# Tuning a nanobody against a bacterial UBP-type domain

The surface this nanobody covered was a patch of short strands and neighboring loops, where aromatic rings sat among charged side chains. It belonged to a bacterial UBP-type domain-containing protein, and the sequence used may be just one domain of it.

Target: MPNETCGHIEAITDVRHAATRECAECVKTGARWMHLRTCQSCGVTLCCDSSPNRHASKHARAADHPVIASAEPGERWLYCYPDDAYAEY

Starting nanobody: QVQLQESGGGLVQAGGSLRLSCAASGTTLNVIYDGWYRQAPGKQREWVAGIDRRGRTRYADFVKGRFTISRDNAKNTVFLQMNSLKPEDTAVYYCNRIYKSGGKLIEPWGKGTQVTVSS

Folding the sequences together gives this model.
Amino acid sequence: MPNETCGHIEAITDVRHAATRECAECVKTGARWMHLRTCQSCGVTLCCDSSPNRHASKHARAADHPVIASAEPGERWLYCYPDDAYAEY
Amino acid sequence: QVQLQESGGGLVQAGGSLRLSCAASGTTLNVIYDGWYRQAPGKQREWVAGIDRRGRTRYADFVKGRFTISRDNAKNTVFLQMNSLKPEDTAVYYCNRIYKSGGKLIEPWGKGTQVTVSS
């Protein structure tokens, strides 16, 4: 059961990767993050849900950008928030 | 909720070995990734190794073949075998798990286990 079916994930042909290793919103206030996620719709890199600010999931909901990729070293996976689906690449 | 507990840390001389364990309580369903991180005093937490759902492993460059991550799904436990330890490996080591639940990614961390490598 490696990958889950999701039209949003299946539409991705080239995974967008982080341009910089920082949360674009956290740096504006000097806040910290735990892990980074890169939005597959617009390419912004934002902090994960174990981070105090949870910018990535908030962005996904607010902008209707369903899929993120992990931006952490050694992690090669995608996640779709509305479909609760993940895929390894 | 999944809770993680690290063990296996301690004091070891340079060149020695330690095996860290990360025991997870709760479900093994929908796990995406398990990782090991470390944090030395006054430094940022840094990634050490990871293992994905398919069992593919990756390591930070500084590992240079000295550490091996593995997982025993039956025991819901992730391991980090650390060989050829150096004083610069001294840090608190944390495990982290990522799993999906209720349309969210849940990313618990353990409380850490101290590894001290003396010269």
């Amino acid at each position: 059961m490696p990958n889950e079916t999701c039209g949003h994930i299946e539409a991705i042909t080239d995974v967008r990767h982080a341009a910089t290793r920082e949360c674009a919103e956290c740096v504006k206030t000097g806040a910290r993050w735990m892990h980074l996620r890169t939005c597959q719709s617009c390419g912004v890199t934002l902090c994960c849900d174990s981070s105090p600010n949870r910018h990535a999931s908030k962005h996904a909901r607010a902008a209707d950008h369903p899929v993120i990729a992990s931006a952490e070293p050694g992690e090669r996976w995608l996640y779709c928030y509305p479909d609760d689906a993940y895929a390894e690449y | 909720q999944v809770q993680l507990q690290e063990s296996g840390g301690g004091l070891v001389q340079a060149g020695g070995s330690l095996r860290l364990s990360c025991a997870a309580s709760g479900t093994t369903l929908n796990v995406i990734y398990d990782g090991w991180y470390r944090q030395a005093p006054g430094k940022q937490r840094e990634w050490v190794a990871g293992i994905d759902r398919r069992g593919r492993t990756r390591y930070a460059d500084f590992v240079k073949g000295r550490f091996t991550i593995s997982r025993d799904n039956a025991k819901n436990t992730v391991f980090l075998q650390m060989n050829s330890l150096k004083p610069e490996d001294t840090a608190v080591y944390y495990c982290n798990r990522i799993y999906k639940s209720g349309g969210k990614l849940i990313e618990p961390w353990g409380k850490g286990t101290q590894v001290t490598v003396s010269s």

All structures and binding outcomes here were computed, and none was measured. Residues are numbered sequentially along each chain, without an antibody numbering scheme. Every mutation was made in the binder, and each design was built on and compared with the current lead.

## G102Q

The binder's Gly102, in CDR3, had no lasting contact with the target. G102Q drew a predicted call of no difference. Glutamine found no steady partner either, which probably explained the tie, although the binder's Ile32 gained a backbone hydrogen bond to target Tyr86. The starting design remained the current lead.

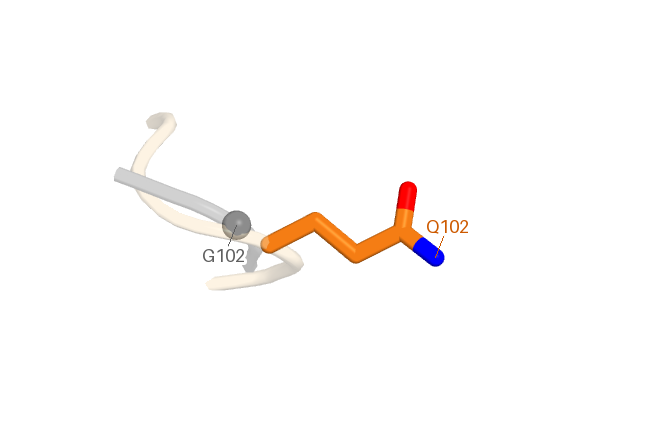
G102Q, with the old side chain in gray and the new one in orange; target residues, blue in these close-ups, are too distant to appear. The close-ups each come from a single predicted structure, whose polar contacts are dashed; some don't hold up in repeat predictions, and the text doesn't count them.

## R53S

Arg53, in the binder's CDR2, rested against target Tyr86 and made a backbone hydrogen bond to target Glu88. The R53S variant's predicted binding outperformed the current lead's. Serine kept both contacts and added hydrogen bonds to the same residues, suggesting that a compact side chain fitted here better than a long one. R53S was carried forward.

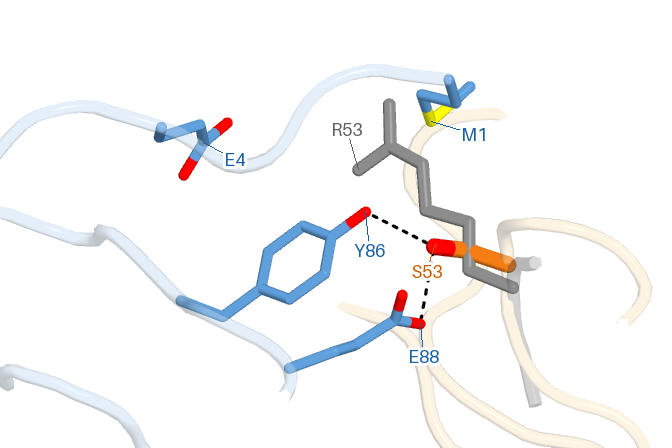
R53S beside target Met1, Glu4, Tyr86 and Glu88.

## L29S + K100F

The binder's Leu29, in CDR1, had no steady partner. Its Lys100, in CDR3, formed a salt bridge with target Glu4, hydrogen-bonded to the backbone of Asp84 and lay against Asp84 and Tyr86. As a result of L29S + K100F, predicted affinity fell sharply, and the binder could not be placed reliably. Removing a positive charge from an acidic site was the likelier cause, though the mutations were not separated.

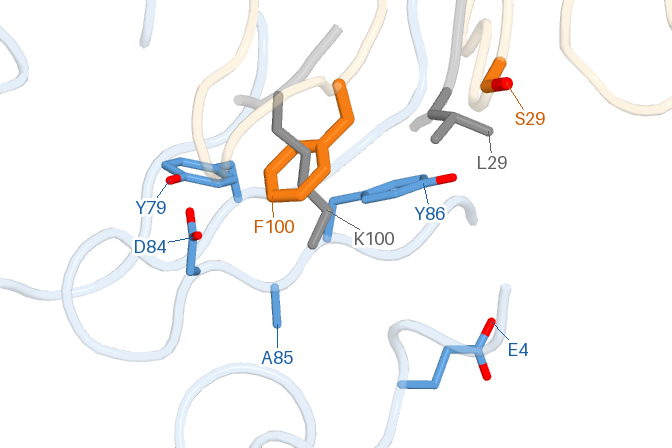
L29S + K100F, with target Glu4, Tyr79, Asp84 and Tyr86.

## S53I + R54K

In the binder's CDR2, Ser53 hydrogen-bonded to target Tyr86 and Glu88, while Arg54 formed a salt bridge with Glu88. For S53I + R54K, modelled binding was lower. Isoleucine touched Tyr86 and lysine touched Glu88, but the hydrogen bonds and that salt bridge were gone. Either mutation could have loosened the loop's fit.

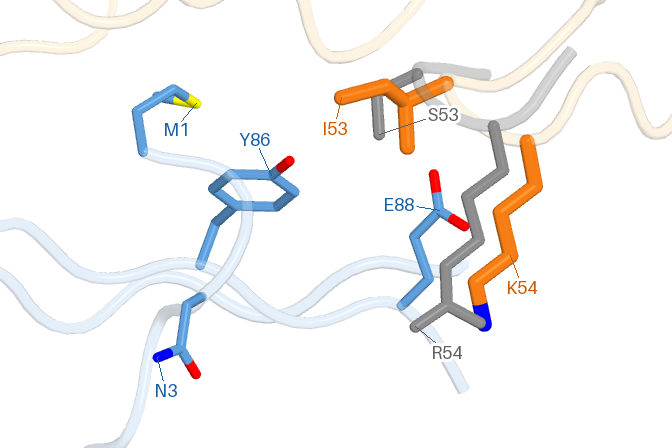
S53I + R54K near target Met1, Tyr86 and Glu88.

## S53A + I98H

This design changed the binder's Ser53, with its bonds to target Tyr86 and Glu88, and CDR3's Ile98, which leaned on target Trp77. The predicted call was much worse, and no dependable binding arrangement emerged. Alanine removed a hydroxyl, while histidine put a polar ring where a hydrocarbon had met tryptophan. Either could have contributed.

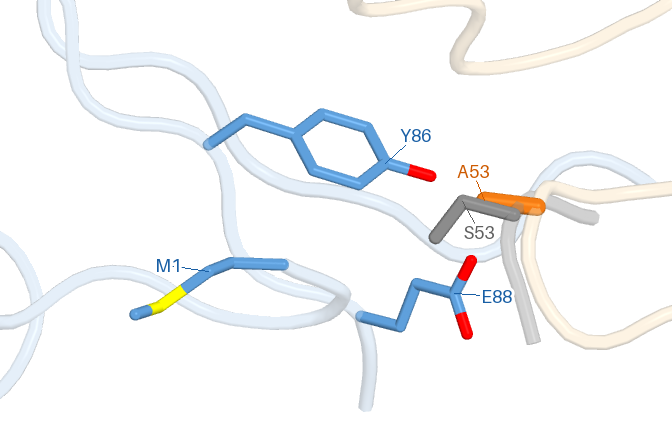
S53A beside target Met1, Tyr86 and Glu88.

## R58K + K100M

The binder's Arg58, in CDR2, touched target Gly74 and the similarly charged Arg76, and its Lys100 bonded to target Glu4 and Asp84. In the prediction, R58K + K100M badly underperformed the current lead. Lys58 still touched Gly74 and sat near Arg76. Met100 reached target Tyr79 and Tyr86 but lost the polar bonds. Methionine has roughly lysine's reach without its charge, so the charge was the main suspect.

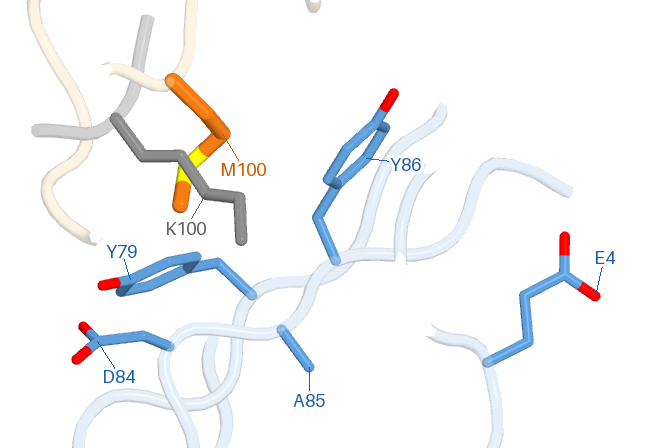
K100M among target Glu4, Tyr79, Asp84 and Tyr86.

## I98Y

The binder's Ile98 made a nonpolar contact with target Trp77. With I98Y, computed affinity decreased steeply. Tyrosine kept touching Trp77 and even hydrogen-bonded to target His35 and Glu75. However, the binder's Gly103 lost its backbone bond to target Tyr79, and its Glu107 left target Ser50. The larger ring may have pushed CDR3 out of place, costing more than the new bonds supplied.

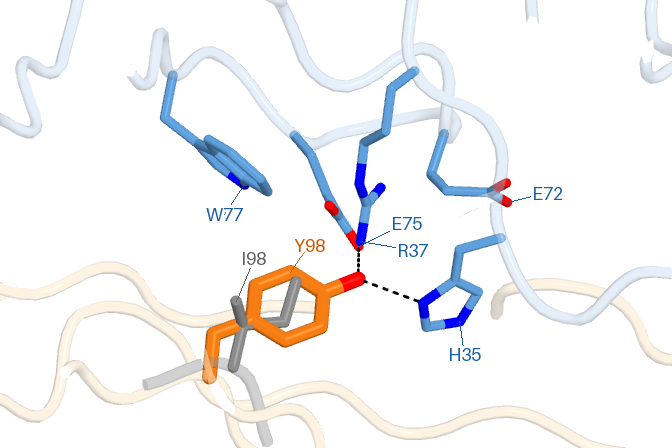
I98Y with target His35, Glu75 and Trp77.

## D52N + L105P

The binder's Asp52, in CDR2, sat against target Glu88 despite their shared negative charge. Leu105, in its CDR3, lay across target Trp77 and Tyr79. For D52N + L105P, predicted binding was far lower, with no trustworthy model of the complex. Asparagine should have eased the repulsion, so suspicion fell on proline, which shortens the side chain and constrains the backbone.

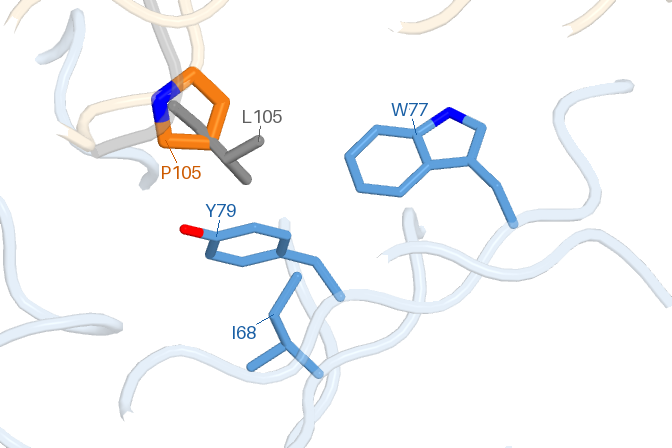
L105P beside target Ile68, Trp77 and Tyr79.

## N96T + L105F

At the base of the binder's CDR3, Asn96 only grazed target His35, while Leu105 covered target Trp77 and Tyr79. The computed verdict on N96T + L105F was much worse. Both replacements kept those partners, but the binder lost the salt bridge from Lys100 to target Glu4 and the backbone bond from Gly103 to Tyr79. Phenylalanine's shape may have shifted the loop, though threonine could not be ruled out.

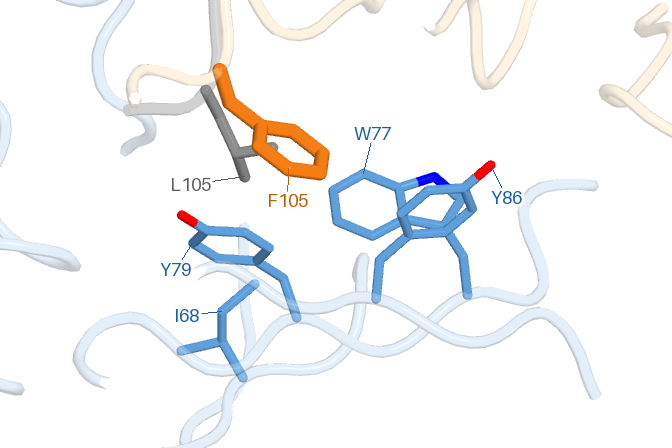
L105F against target Trp77 and Tyr79, with Ile68 and Tyr86 nearby.

## E107K

The binder's Glu107, in CDR3, formed a salt bridge with target Arg37 and contacted Cys48 and Ser50, the latter through a backbone hydrogen bond. The E107K variant was predicted to fall far short of the current lead, and its position on the target was unresolved. Reversing the charge probably turned attraction to Arg37 into repulsion.

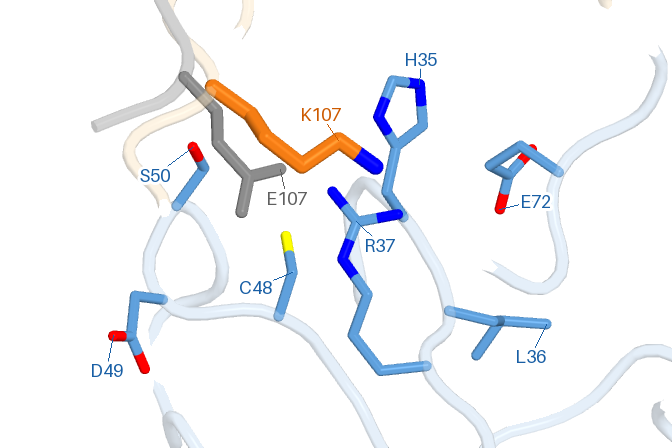
E107K laid onto the earlier design's pose, near target His35, Arg37, Cys48 and Ser50.

## S53K + R58H

The binder's Ser53 bonded to target Tyr86 and Glu88, and its Arg58 touched target Gly74 and Arg76. As a result of S53K + R58H, expected affinity decreased. Histidine hydrogen-bonded to the Gly74 backbone and no longer set a positive charge beside Arg76. Lysine touched target Met1 and Tyr86 but lost serine's bonds, so a long side chain at 53 seemed the likelier problem.

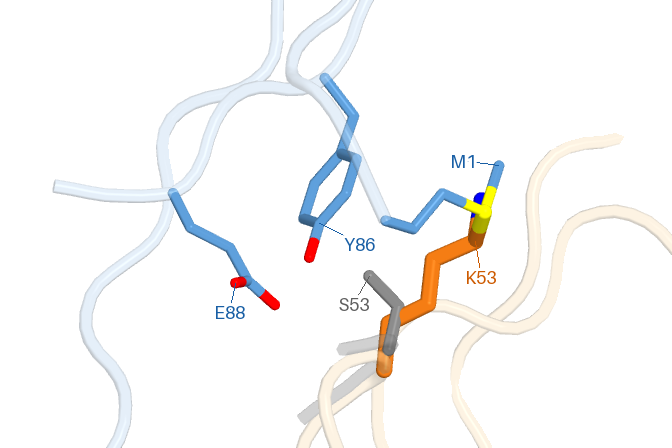
S53K near target Met1, Tyr86 and Glu88.

## V31I + Y33N

In the binder's CDR1, Val31 brushed target Tyr86, and Tyr33 rested on target Gly74 and Glu75. For V31I + Y33N, predicted binding was higher. Ile31 only skimmed target Met1, whereas Asn33 hydrogen-bonded to Glu75. The binder's Asn30 and Ser53 also reached Met1, and its framework Tyr37 bonded to target His35. A small amide plausibly suited the acidic Glu75, but the credit belonged to the pair, which became the current lead.

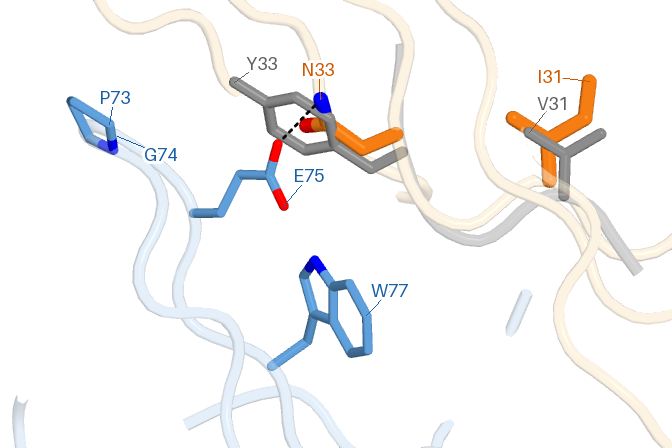
V31I + Y33N, with target Pro73, Gly74, Glu75 and Trp77.

## S53V + R56E

The binder's Ser53 now bonded to the target's Met1 backbone as well as Tyr86 and Glu88, and CDR2's Arg56 formed a salt bridge with Glu88. S53V + R56E received a predicted call of worse. Valine kept only a contact with Met1, and glutamate had no lasting partner. Both branching at 53 and a negative charge near Glu88 could have hurt.

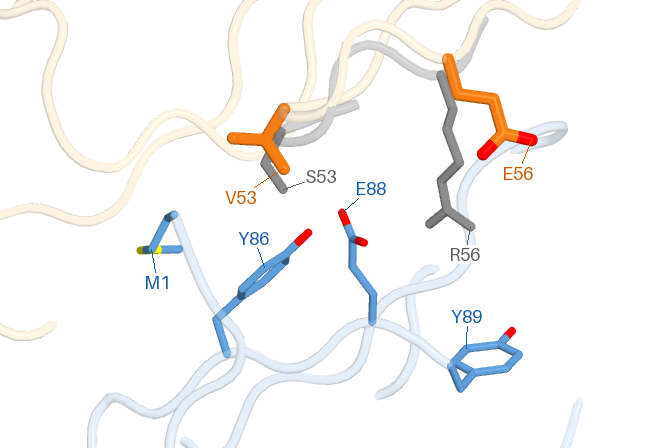
S53V + R56E near target Met1, Tyr86, Glu88 and Tyr89.

## K100E

In the current lead, the binder's Lys100 formed salt bridges with target Glu4 and Asp84 and touched Met1 and Tyr79. The K100E variant's modelled binding trailed far behind. Glutamate lost the bridges and sat against the equally negative Asp84. This lone mutation supported the inference from K100F and K100M that the site favored a positive charge.

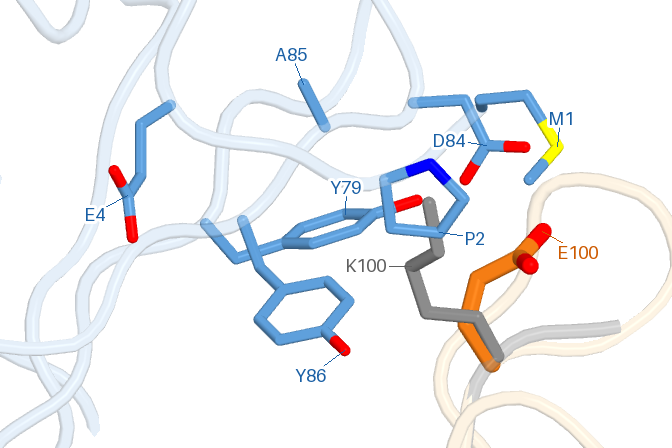
K100E among target Met1, Glu4, Tyr79 and Asp84.

## S53I

Here the binder's Ser53, hydrogen-bonded to target Met1, Tyr86 and Glu88, was changed alone. With S53I, predicted affinity decreased. Isoleucine made only glancing contact with those residues. Its branched bulk apparently fitted poorly and offered nothing in exchange for serine's bonds.

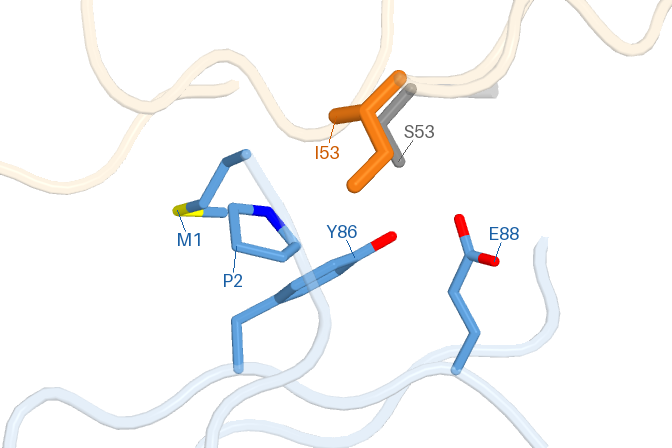
S53I beside target Met1, Tyr86 and Glu88.

## S53P + R58Y

The binder's Ser53 still held its bonds to target Met1, Tyr86 and Glu88, while its Arg58 touched target Gly74. For S53P + R58Y, computed binding was higher. Proline hardly met serine's partners, and tyrosine simply lay against Gly74, so the contacts did not explain the gain. Proline may have steadied CDR2, or the flat ring may have suited the exposed glycine backbone. Both mutations were carried forward.

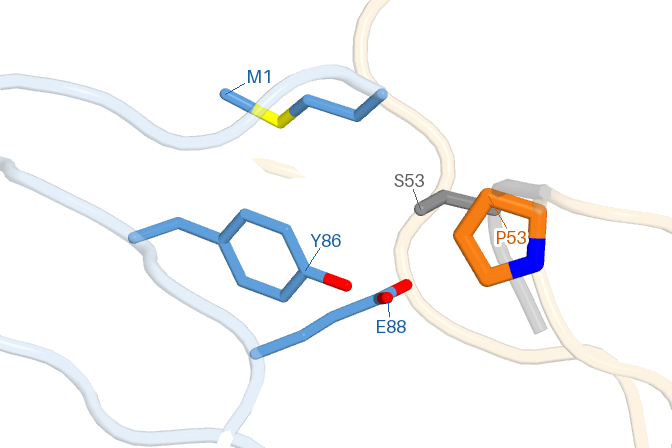
S53P near target Met1, Tyr86 and Glu88.

## N30Y + P53K

The binder's Asn30, in CDR1, touched target Met1, and its Pro53 lightly brushed Met1, Tyr86 and Glu88. The predicted call on N30Y + P53K was much worse. Tyr30 contacted Tyr86 instead, while Lys53 lay against Met1. The larger side chains may have crowded this corner, consistent with the earlier loss involving lysine at 53.

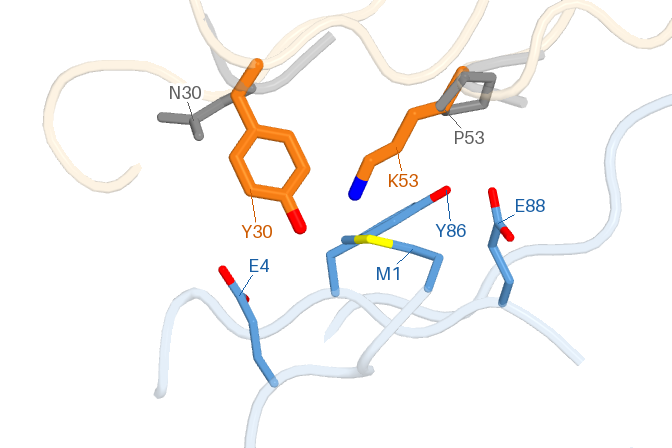
N30Y + P53K, with target Met1, Glu4, Tyr86 and Glu88.

## Y58G + I98G

The binder's Tyr58 covered target Gly74, and its Ile98 nestled against target His35 and Trp77. The Y58G + I98G variant was predicted to underperform the current lead by a wide margin, and no convincing complex formed in the model. Glycine removed both side chains and probably loosened both loops, leaving each mutation's share unknown.

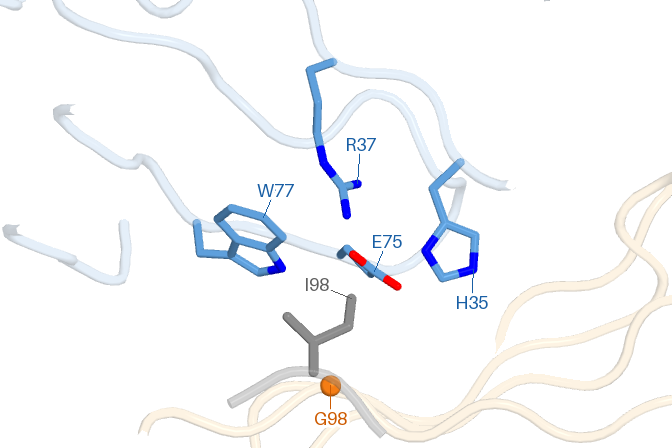
I98G beside target His35, Arg37, Glu75 and Trp77.

## L105V

The binder's Leu105 spanned the rings of target Trp77 and Tyr79. As a result of L105V, expected affinity dropped sharply, and the binder's placement became uncertain. Valine is also hydrophobic, but shorter and branched nearer the backbone. Together with the proline and phenylalanine designs, this suggested that leucine's particular shape mattered.

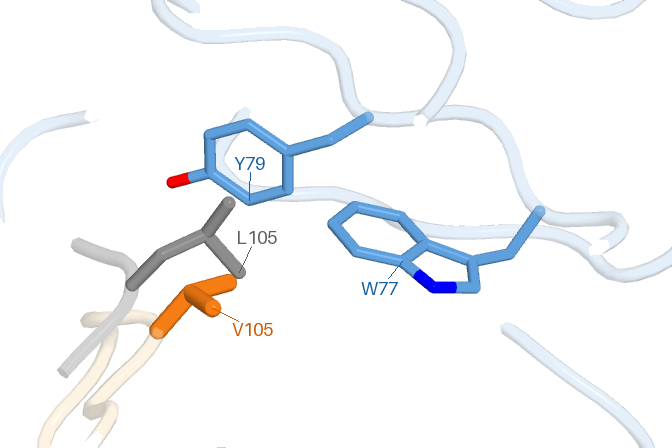
L105V next to target Trp77 and Tyr79.

## The final design

The best design overall came from the S53P + R58Y step and differed from the start by V31I + Y33N + R53P + R58Y. It was predicted to bind far better than the starting nanobody, with a confidently modelled interface.

Final nanobody: QVQLQESGGGLVQAGGSLRLSCAASGTTLNIINDGWYRQAPGKQREWVAGIDPRGRTYYADFVKGRFTISRDNAKNTVFLQMNSLKPEDTAVYYCNRIYKSGGKLIEPWGKGTQVTVSS

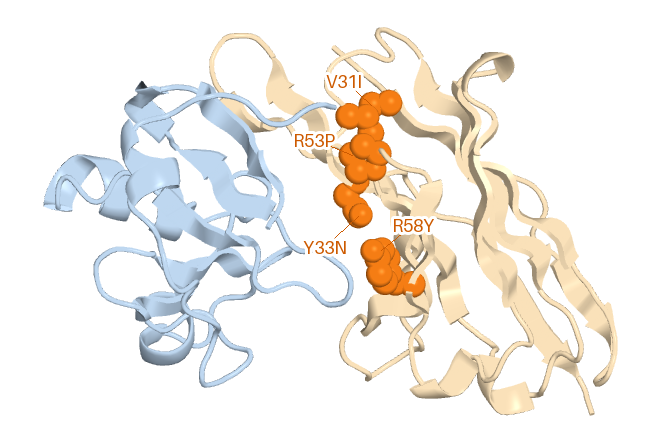
The final complex, with the target in pale blue, the binder in pale orange and side chains that differ from the start as orange spheres.

## What this target wants from a binder

The predictions favored keeping CDR3's interface residues. The binder's Lys100 supplied a positive charge for target Glu4 and Asp84, and its Glu107 a negative one for target Arg37. Its Ile98 and Leu105 fitted medium-sized aliphatic side chains against the target's aromatic patch around Trp77.

The predicted gains came in CDR1 and CDR2. The models favored a compact residue at binder position 53, either serine or proline paired with Tyr58, and they favored Asn33 facing target Glu75, paired with Ile31. The binder's Arg54 and Arg56 answered target Glu88, although neither was tested alone. Its framework residues Tyr37, Arg45, Trp47 and Trp109 covered the target loops around His35 and Gly74, but were never varied.

The predictions argued against reversing the charge at binder position 100 or 107, resizing the side chain at 98 or 105, and placing a long or branched residue at 53. They favored a close fit with matched charges, and extra hydrogen bonds did not make up for disturbing it.